A tryptophan on a strand of adenosylcobinamide kinase from Peribacillus deserti was the landmark of this binding site. Next to it lay a histidine-glycine turn, and nearby a loop led into a helix rich in lysine and arginine.

Target sequence: MDLQLIIGGAYSGKRKYVRDRYLNYHLISAYNHDSIDEALSINKPVVVLEGFEQWIQEELSRKGSKEIRDLFAGYLHELLKMEREENIQVYLLMLEIGRGIVPVEERDRKWRDITGWVQQDAQNLCESVYYSWHGLVKKMK

Starting minibinder, 63 residues: SLEEMPEEFREMLKEVGENHSLEEIRNFVEKHYEENAEDPEFNEESKKEFLETLIEIWEEFQQ

Structure prediction before any mutation:
């Protein structure tokens, strides 16, 4: 049992992958204003985390880029530890930040950079990485 | 968009296109979206993008 990472753009159907495979799972979503810390205390067979880009955004005014990256690297390692020790399957759903014109505002560039770094860290840590596009999913690693 | 899609994923879509007609692709898109109609990620805007992209890939195969 290892961390599962699903990456895809807006409306890519990332949750569909989990919904199709599990009758029940516990969702921790930044979009519902859940704290990422809540995931570390869940004792359910399947836990799904989404909205990492929003959790990262919430830290921008309080921490430097390295501190935010390190914070989220710590969360990823704690999730892996929890999965192995508690026999819990964890899914990480991450929004693919599109390539394009570099944002003008420094805050938006910081956010985009950190989100990318955290996704890279997650890809390196996760045994399985999937790409989701309109509900079609392919294993990339 | 096609430019941002991982190459391995794009190659998978091309291989699928090799085995299907345009009519089969259109029917698949309709059924896929009908089956997920209650999911807000599956809306008319995303359906149009999905179909247009699959047709574009299919057309590249026809060359």
């Amino acid at each position: 049992m290892d961390l599962q990472l699903i990456i895809g753009g807006a409306y890519s159907g990332k949750r569909k992958y989990v919904r199709d495979r599990y009758l029940n799972y516990h969702l921790i979503s930044a979009y519902n204003h859940d704290s990422i810390d809540e995931a570390l205390s869940i004792n359910k067979p399947v836990v799904v985390l989404e909205g990492f880009e929003q959790w990262i955004q919430e830290e921008l005014s309080r921490k430097g880029s390295k501190e935010i990256r390190d914070l989220f690297a710590g969360y990823l390692h704690e999730l892996l530890k929890m999965e192995r020790e508690e026999n819990i399957q964890v899914y990480l759903l991450m929004l693919e930040i599109g390539r394009g014109i570099v944002p003008v505002e420094e805050r938006d560039r910081k956010w985009r950079d950190i989100t990318g770094w955290v996704q890279q860290d997650a890809q390196n840590l996760c045994e399985s990485v999937y790409y989701s596009w309109h509900g079609l999913v392919k294993k990339m690693k | 968009s096609l430019e941002e899609m991982p190459e391995e994923f794009r190659e998978m879509l091309k291989e699928v296109g090799e085995n299907h007609s345009l009519e089969e692709i259109r029917n698949f898109v309709e059924k896929h979206y009908e089956e997920n109609a209650e999911d807000p990620e599956f809306n008319e805007e995303s359906k149009k993008e999905f179909l247009e992209t699959l047709i574009e890939i299919w057309e590249e195969f026809q060359q």

The binder surrounded that tryptophan, W133, with M5 from its opening loop, F9 and L13 from helix 1, and F50, T53 and L54 from helix 3. Helix 2 hydrogen-bonded to target H134, while the following binder loop reached target Y11, G13, K16 and R19. All structures were computer models, and all effects on binding were predicted from them rather than measured.

## Mutant 1: F50->M

For the F50->M mutant, predicted affinity for the target rose relative to the starting design. In helix 3, methionine lay against target W133, H134 and L136, just as phenylalanine had. Its flexible chain may have fitted more easily, but the unchanged partners left the gain unexplained. This mutant became the running best.

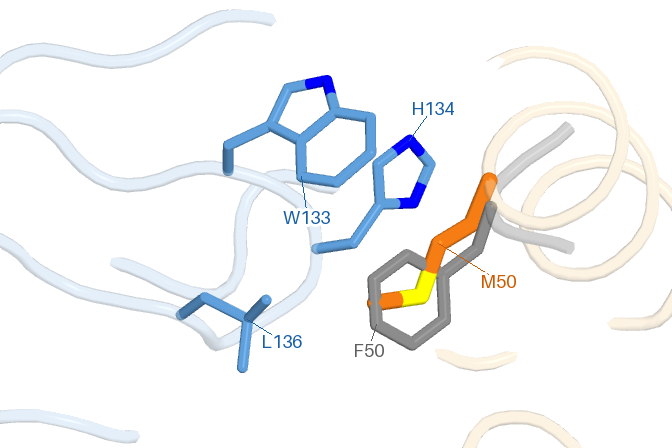
F50->M is shown with the old side chain in gray, the new one in orange, and target W133, H134 and L136 in blue. Throughout, dashed lines are the polar contacts of just the one model drawn; a bond that most other predictions lack is treated as absent in the text.

## Mutant 2: E8->K

With E8->K, the binder was predicted to hold the target about as tightly as the running best. Either side chain at this helix 1 position rested against target K138 and M140, and the tolerated reversal suggested that charge mattered little here. E8 was kept.

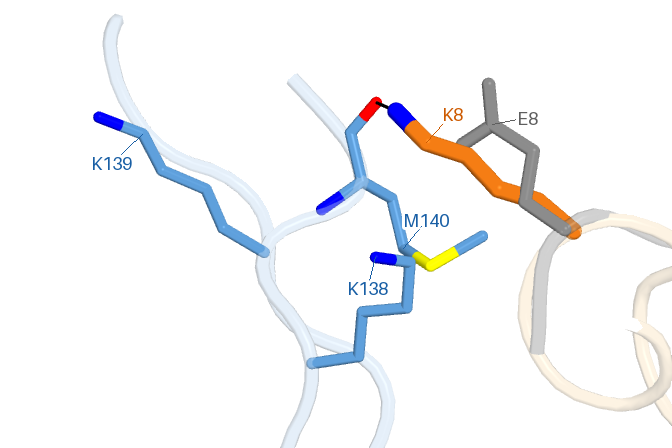
E8->K is shown beside target K138, K139 and M140.

## Mutant 3: E41->D/N43->T

Once E41->D/N43->T was introduced, binding was expected to increase relative to the running best. In that design's loop between helices 2 and 3, E41 had touched only target Y11, which N43 merely grazed. The shorter D41 kept that contact, hydrogen-bonded to the backbone of target G13 and formed a salt bridge with target R15, while T43 settled against Y11.

Aspartate probably placed its carboxylate where a backbone amide and a positive side chain could both engage it, although this comparison could not separate the substitutions. Both joined M50 in the new running best.

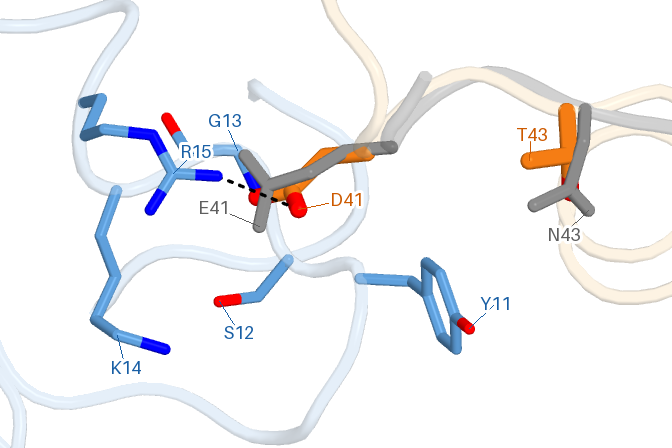
E41->D/N43->T is shown with target Y11 through R15.

## Mutant 4: D41->E

For the D41->E mutant, computed affinity fell below that of the running best. Glutamate hydrogen-bonded to the backbone of target S12 and G13, but the salt bridge to target R15 disappeared, and binder T43 left target Y11. Because threonine remained, this mutant isolated the value of aspartate: the same charge, one methylene farther out, apparently fitted less well. D41 stayed.

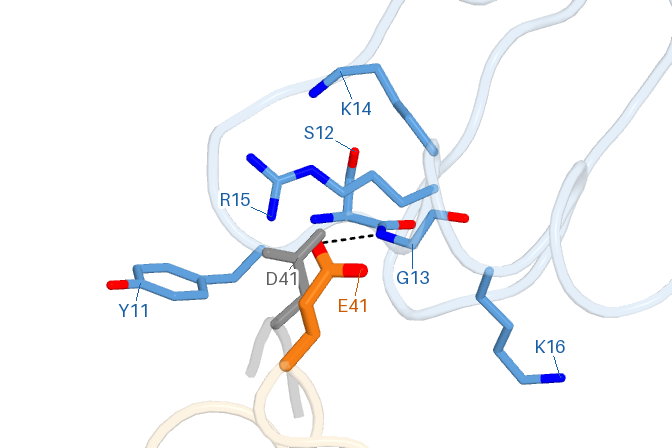
D41->E is shown with target Y11 through K16.

## Mutant 5: D41->E/M50->F

With D41->E/M50->F, the binder was predicted to bind more loosely. E41 traded aspartate's bonds to target G13 and R15 for a backbone hydrogen bond and salt bridge with target K14. F50 had the same neighbours as methionine, though binder M5, P6 and M12 lost contacts. The alternative salt bridge evidently did not compensate, and the pair was discarded.

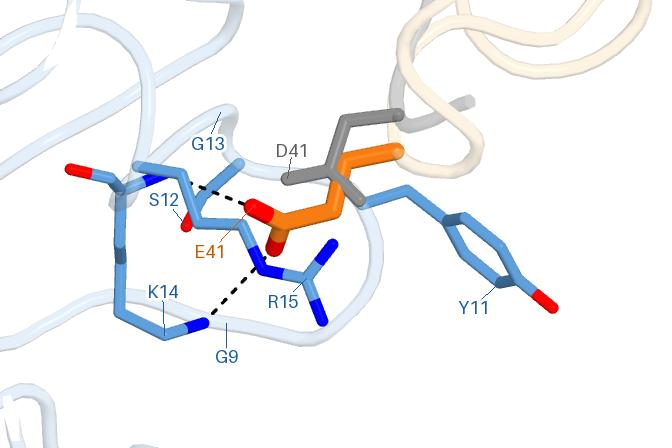
D41->E is shown near target Y11, G13, K14 and R15.

## Mutant 6: M5->E/F9->W

Once M5->E/F9->W was made, binding was expected to decrease. In the opening loop, M5 had covered target Y131 and W133, whereas glutamate, poorly suited to aromatic faces, found no lasting partner. In helix 1, the larger W9 retained most of phenylalanine's contacts but lost target V137. Either substitution could have been responsible, and neither was kept.

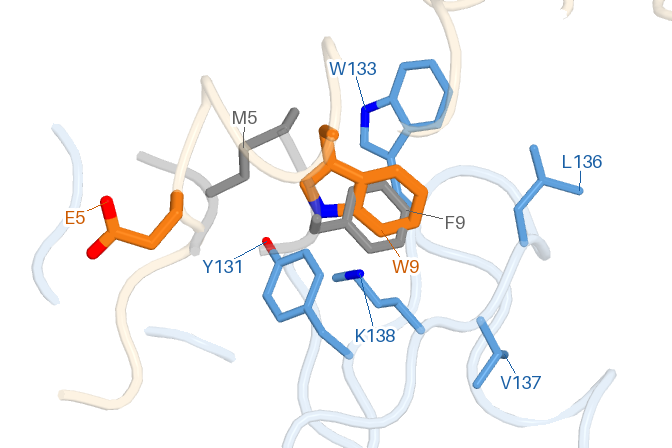
M5->E/F9->W is shown with target Y131, W133, L136, V137 and K138.

## Mutant 7: M50->F

For M50->F alone, predicted affinity stayed about level with the running best. Target W133, H134 and L136 remained covered, while contacts shifted near the binder's amino terminus. Methionine's earlier advantage thus seemed to depend on the surrounding sequence, and D41->E became the likelier cause of the loss in mutant 5. M50 was retained.

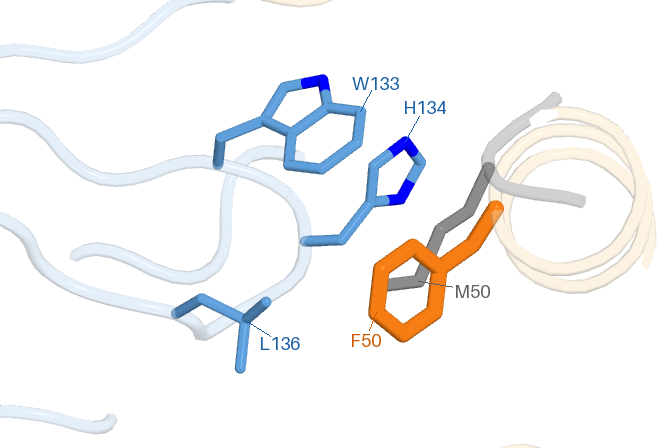
M50->F is shown against target W133, H134 and L136.

## Mutant 8: F42->L

With F42->L, the binder was predicted to bind far more loosely. From its loop, F42 had spanned the site, touching target G13 and K16 on one side and H134 and G135 on the other. Leucine reached only the latter pair, and binder D39 and T43 also lost packing. Hydrophobicity alone seemed insufficient without the breadth of the ring. F42 stayed.

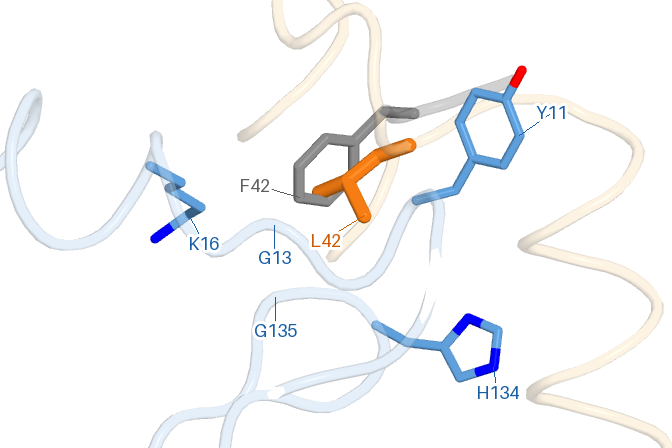
F42->L is shown among target Y11, G13, K16, H134 and G135.

## Mutant 9: D39->F/T53->V

Once D39->F/T53->V was introduced, binding was expected to weaken. In the loop, F39 leaned on target K16 and R19 but could not reproduce aspartate's salt bridge to R19. In helix 3, valine met target W133 as the similarly shaped threonine had. The lost charge pair was the more plausible cause, though it was not tested alone. Both substitutions were dropped.

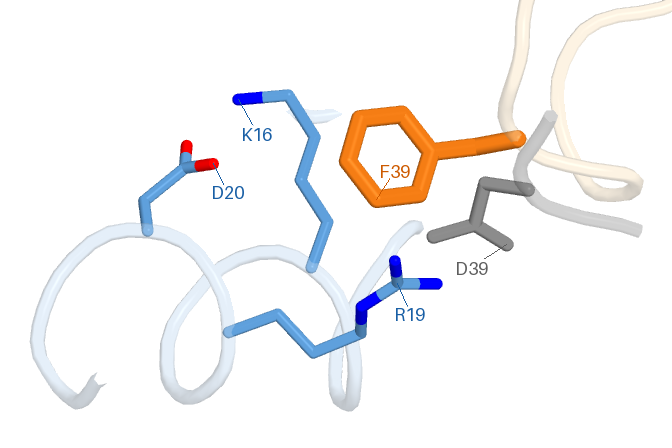
D39->F is shown beside target K16, R19 and D20.

## Mutant 10: E52->K

For the E52->K mutant, modelled affinity remained about level. Neither side chain at this helix 3 position made lasting contact with the target, which probably explained the indifference to charge. The running best was unchanged.

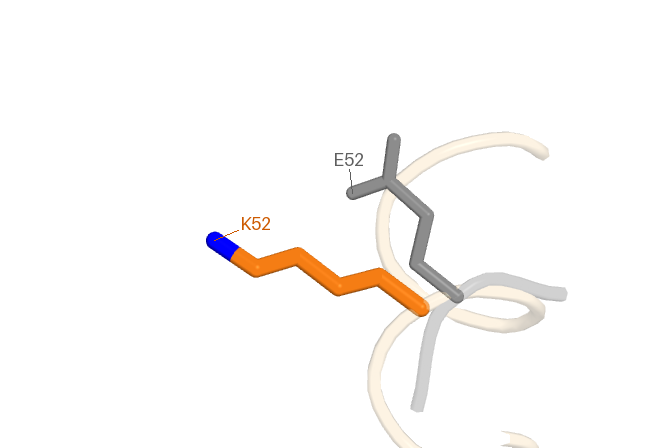
E52->K is shown with no target residue near enough to be drawn.

## Mutant 11: M12->W/N36->D

With M12->W/N36->D, the binder was predicted to bind much like the running best. In helix 1, W12 added target L136 and V137 to methionine's contact with K138. In helix 2, D36 replaced a hydrogen bond to target R19 with salt bridges to K16 and R19, but sat near the negative target D20. Repulsion may have offset the added contacts. The pair was not carried forward.

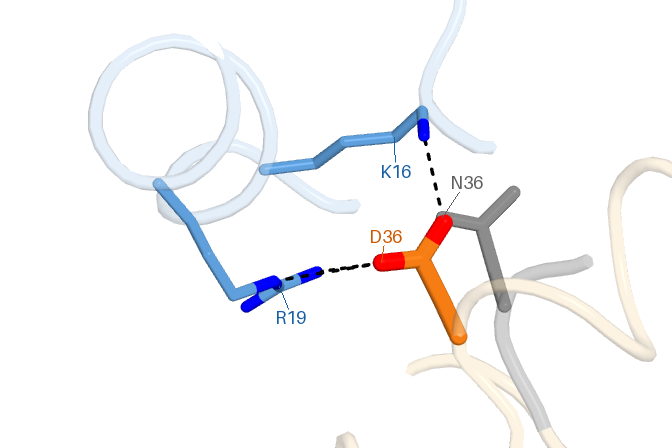
N36->D is shown with target K16 and R19.

## Mutant 12: E8->S/Y33->S

Once E8->S/Y33->S was made, binding was expected to decrease sharply. S8 only brushed target K138 and M140, while S33 in helix 2 lacked the reach to keep tyrosine's hydrogen bond to target H134. Since position 8 had tolerated lysine, losing tyrosine was the stronger suspect, although shortening residue 8 could also have contributed. Neither substitution was kept.

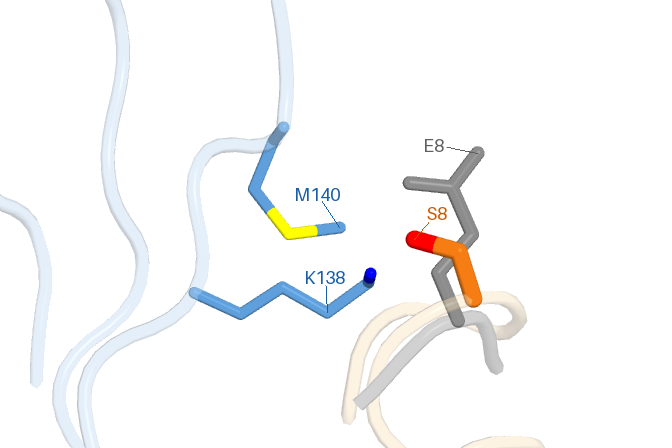
E8->S is shown beside target K138 and M140.

## Mutant 13: H32->L

For the H32->L mutant, computed affinity held about level. In helix 2, histidine had hydrogen-bonded to the backbone of target H134 and touched G135. Leucine instead met target K16, and binder D39 gained a salt bridge to target R15, perhaps balancing the loss. H32 remained.

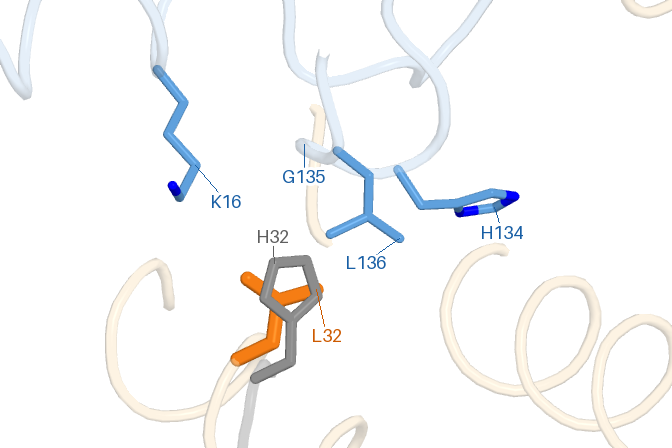
H32->L is shown with target K16, H134, G135 and L136.

## Mutant 14: M12->Q/L13->A

With M12->Q/L13->A, the binder was predicted to hold the target much more loosely. In helix 1, the polar Q12 touched target L136 instead of K138, and alanine fell short of target W133, which leucine had reached. Thinner hydrophobic cover over the target strands was a likely explanation, but each substitution's share was unresolved. Both were discarded.

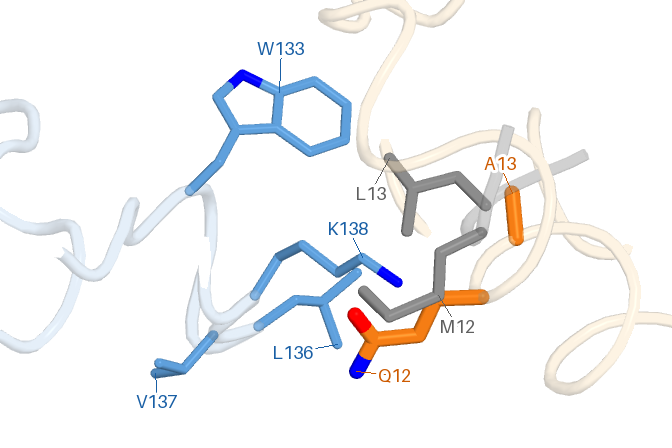
M12->Q/L13->A is shown against target W133, L136, V137 and K138.

## Mutant 15: H32->Y

Once H32->Y was introduced, binding was expected to decline. Tyrosine kept the hydrogen bond to the target H134 backbone and added packing against target K16 and L136, yet neither it nor binder F42 now touched target G135. As leucine had been tolerated, the larger ring may have disturbed its neighbours. H32 was again retained.

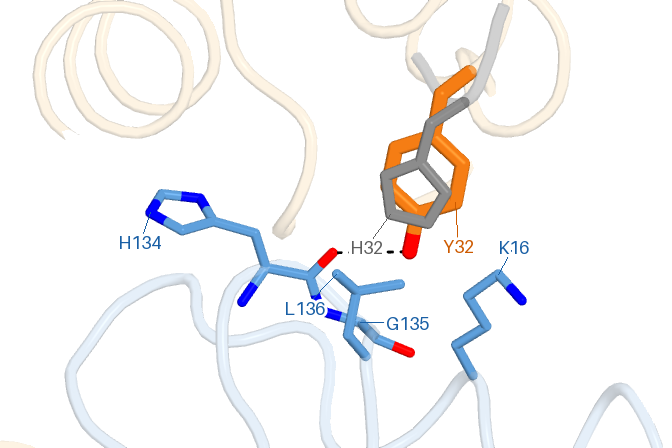
H32->Y is shown near target K16, H134, G135 and L136.

## Mutant 16: D41->V

For the D41->V mutant, predicted affinity fell. Valine still touched target Y11 but, lacking a carboxylate, lost the hydrogen bond to target G13 and the salt bridge to R15. Together with the glutamate mutants, this suggested that both charge and length mattered at this loop position. D41 stayed.

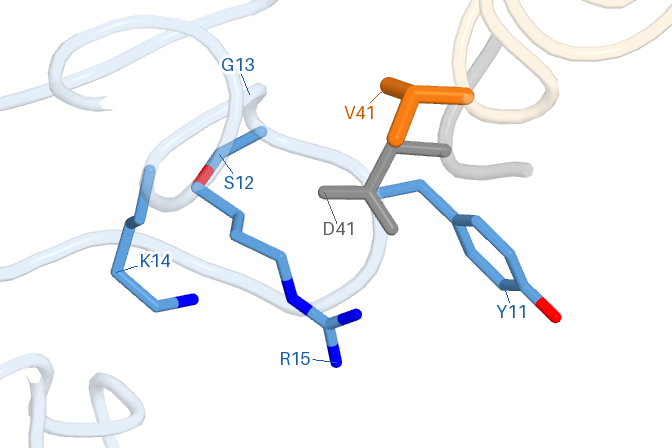
D41->V is shown with target Y11 through R15.

## The final design and the target's preferences

The best design overall was mutant 3, carrying F50->M/E41->D/N43->T. It was predicted to bind far better than the starting design, and its interface was modelled with confidence.

Final sequence: SLEEMPEEFREMLKEVGENHSLEEIRNFVEKHYEENAEDPDFTEESKKEMLETLIEIWEEFQQ

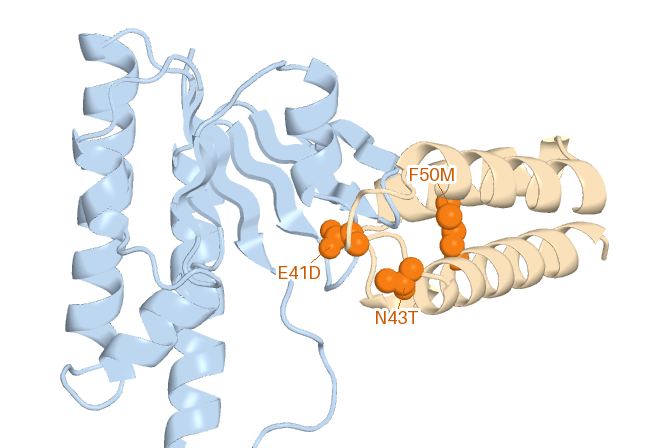
The final complex is shown with the target in pale blue, the binder in pale orange, and the side chains changed by F50->M/E41->D/N43->T as orange spheres.

At the target's basic helix and the loop before it, the predictions favored a short acid at binder position 41, engaging target G13 and R15, beside a phenylalanine at 42 that spanned across to the H134 turn. Glutamate or valine at 41, and especially leucine at 42, were choices to avoid. Paired substitutions gave less direct support for an acid at 39 facing target R19 and a tyrosine at 33 reaching target H134.

Around target W133, the predictions favored hydrophobic cover from binder M5, F9, M12 and L13, again judged from pairs, with methionine or, given the improved loop, phenylalanine at 50. Mutants that put polar or very small residues into this patch fared poorly. Position 32 accepted histidine or leucine but did worse with tyrosine, while positions 8 and 52 tolerated charge reversal. Extra bulk brought no predicted gain, even where it added contacts.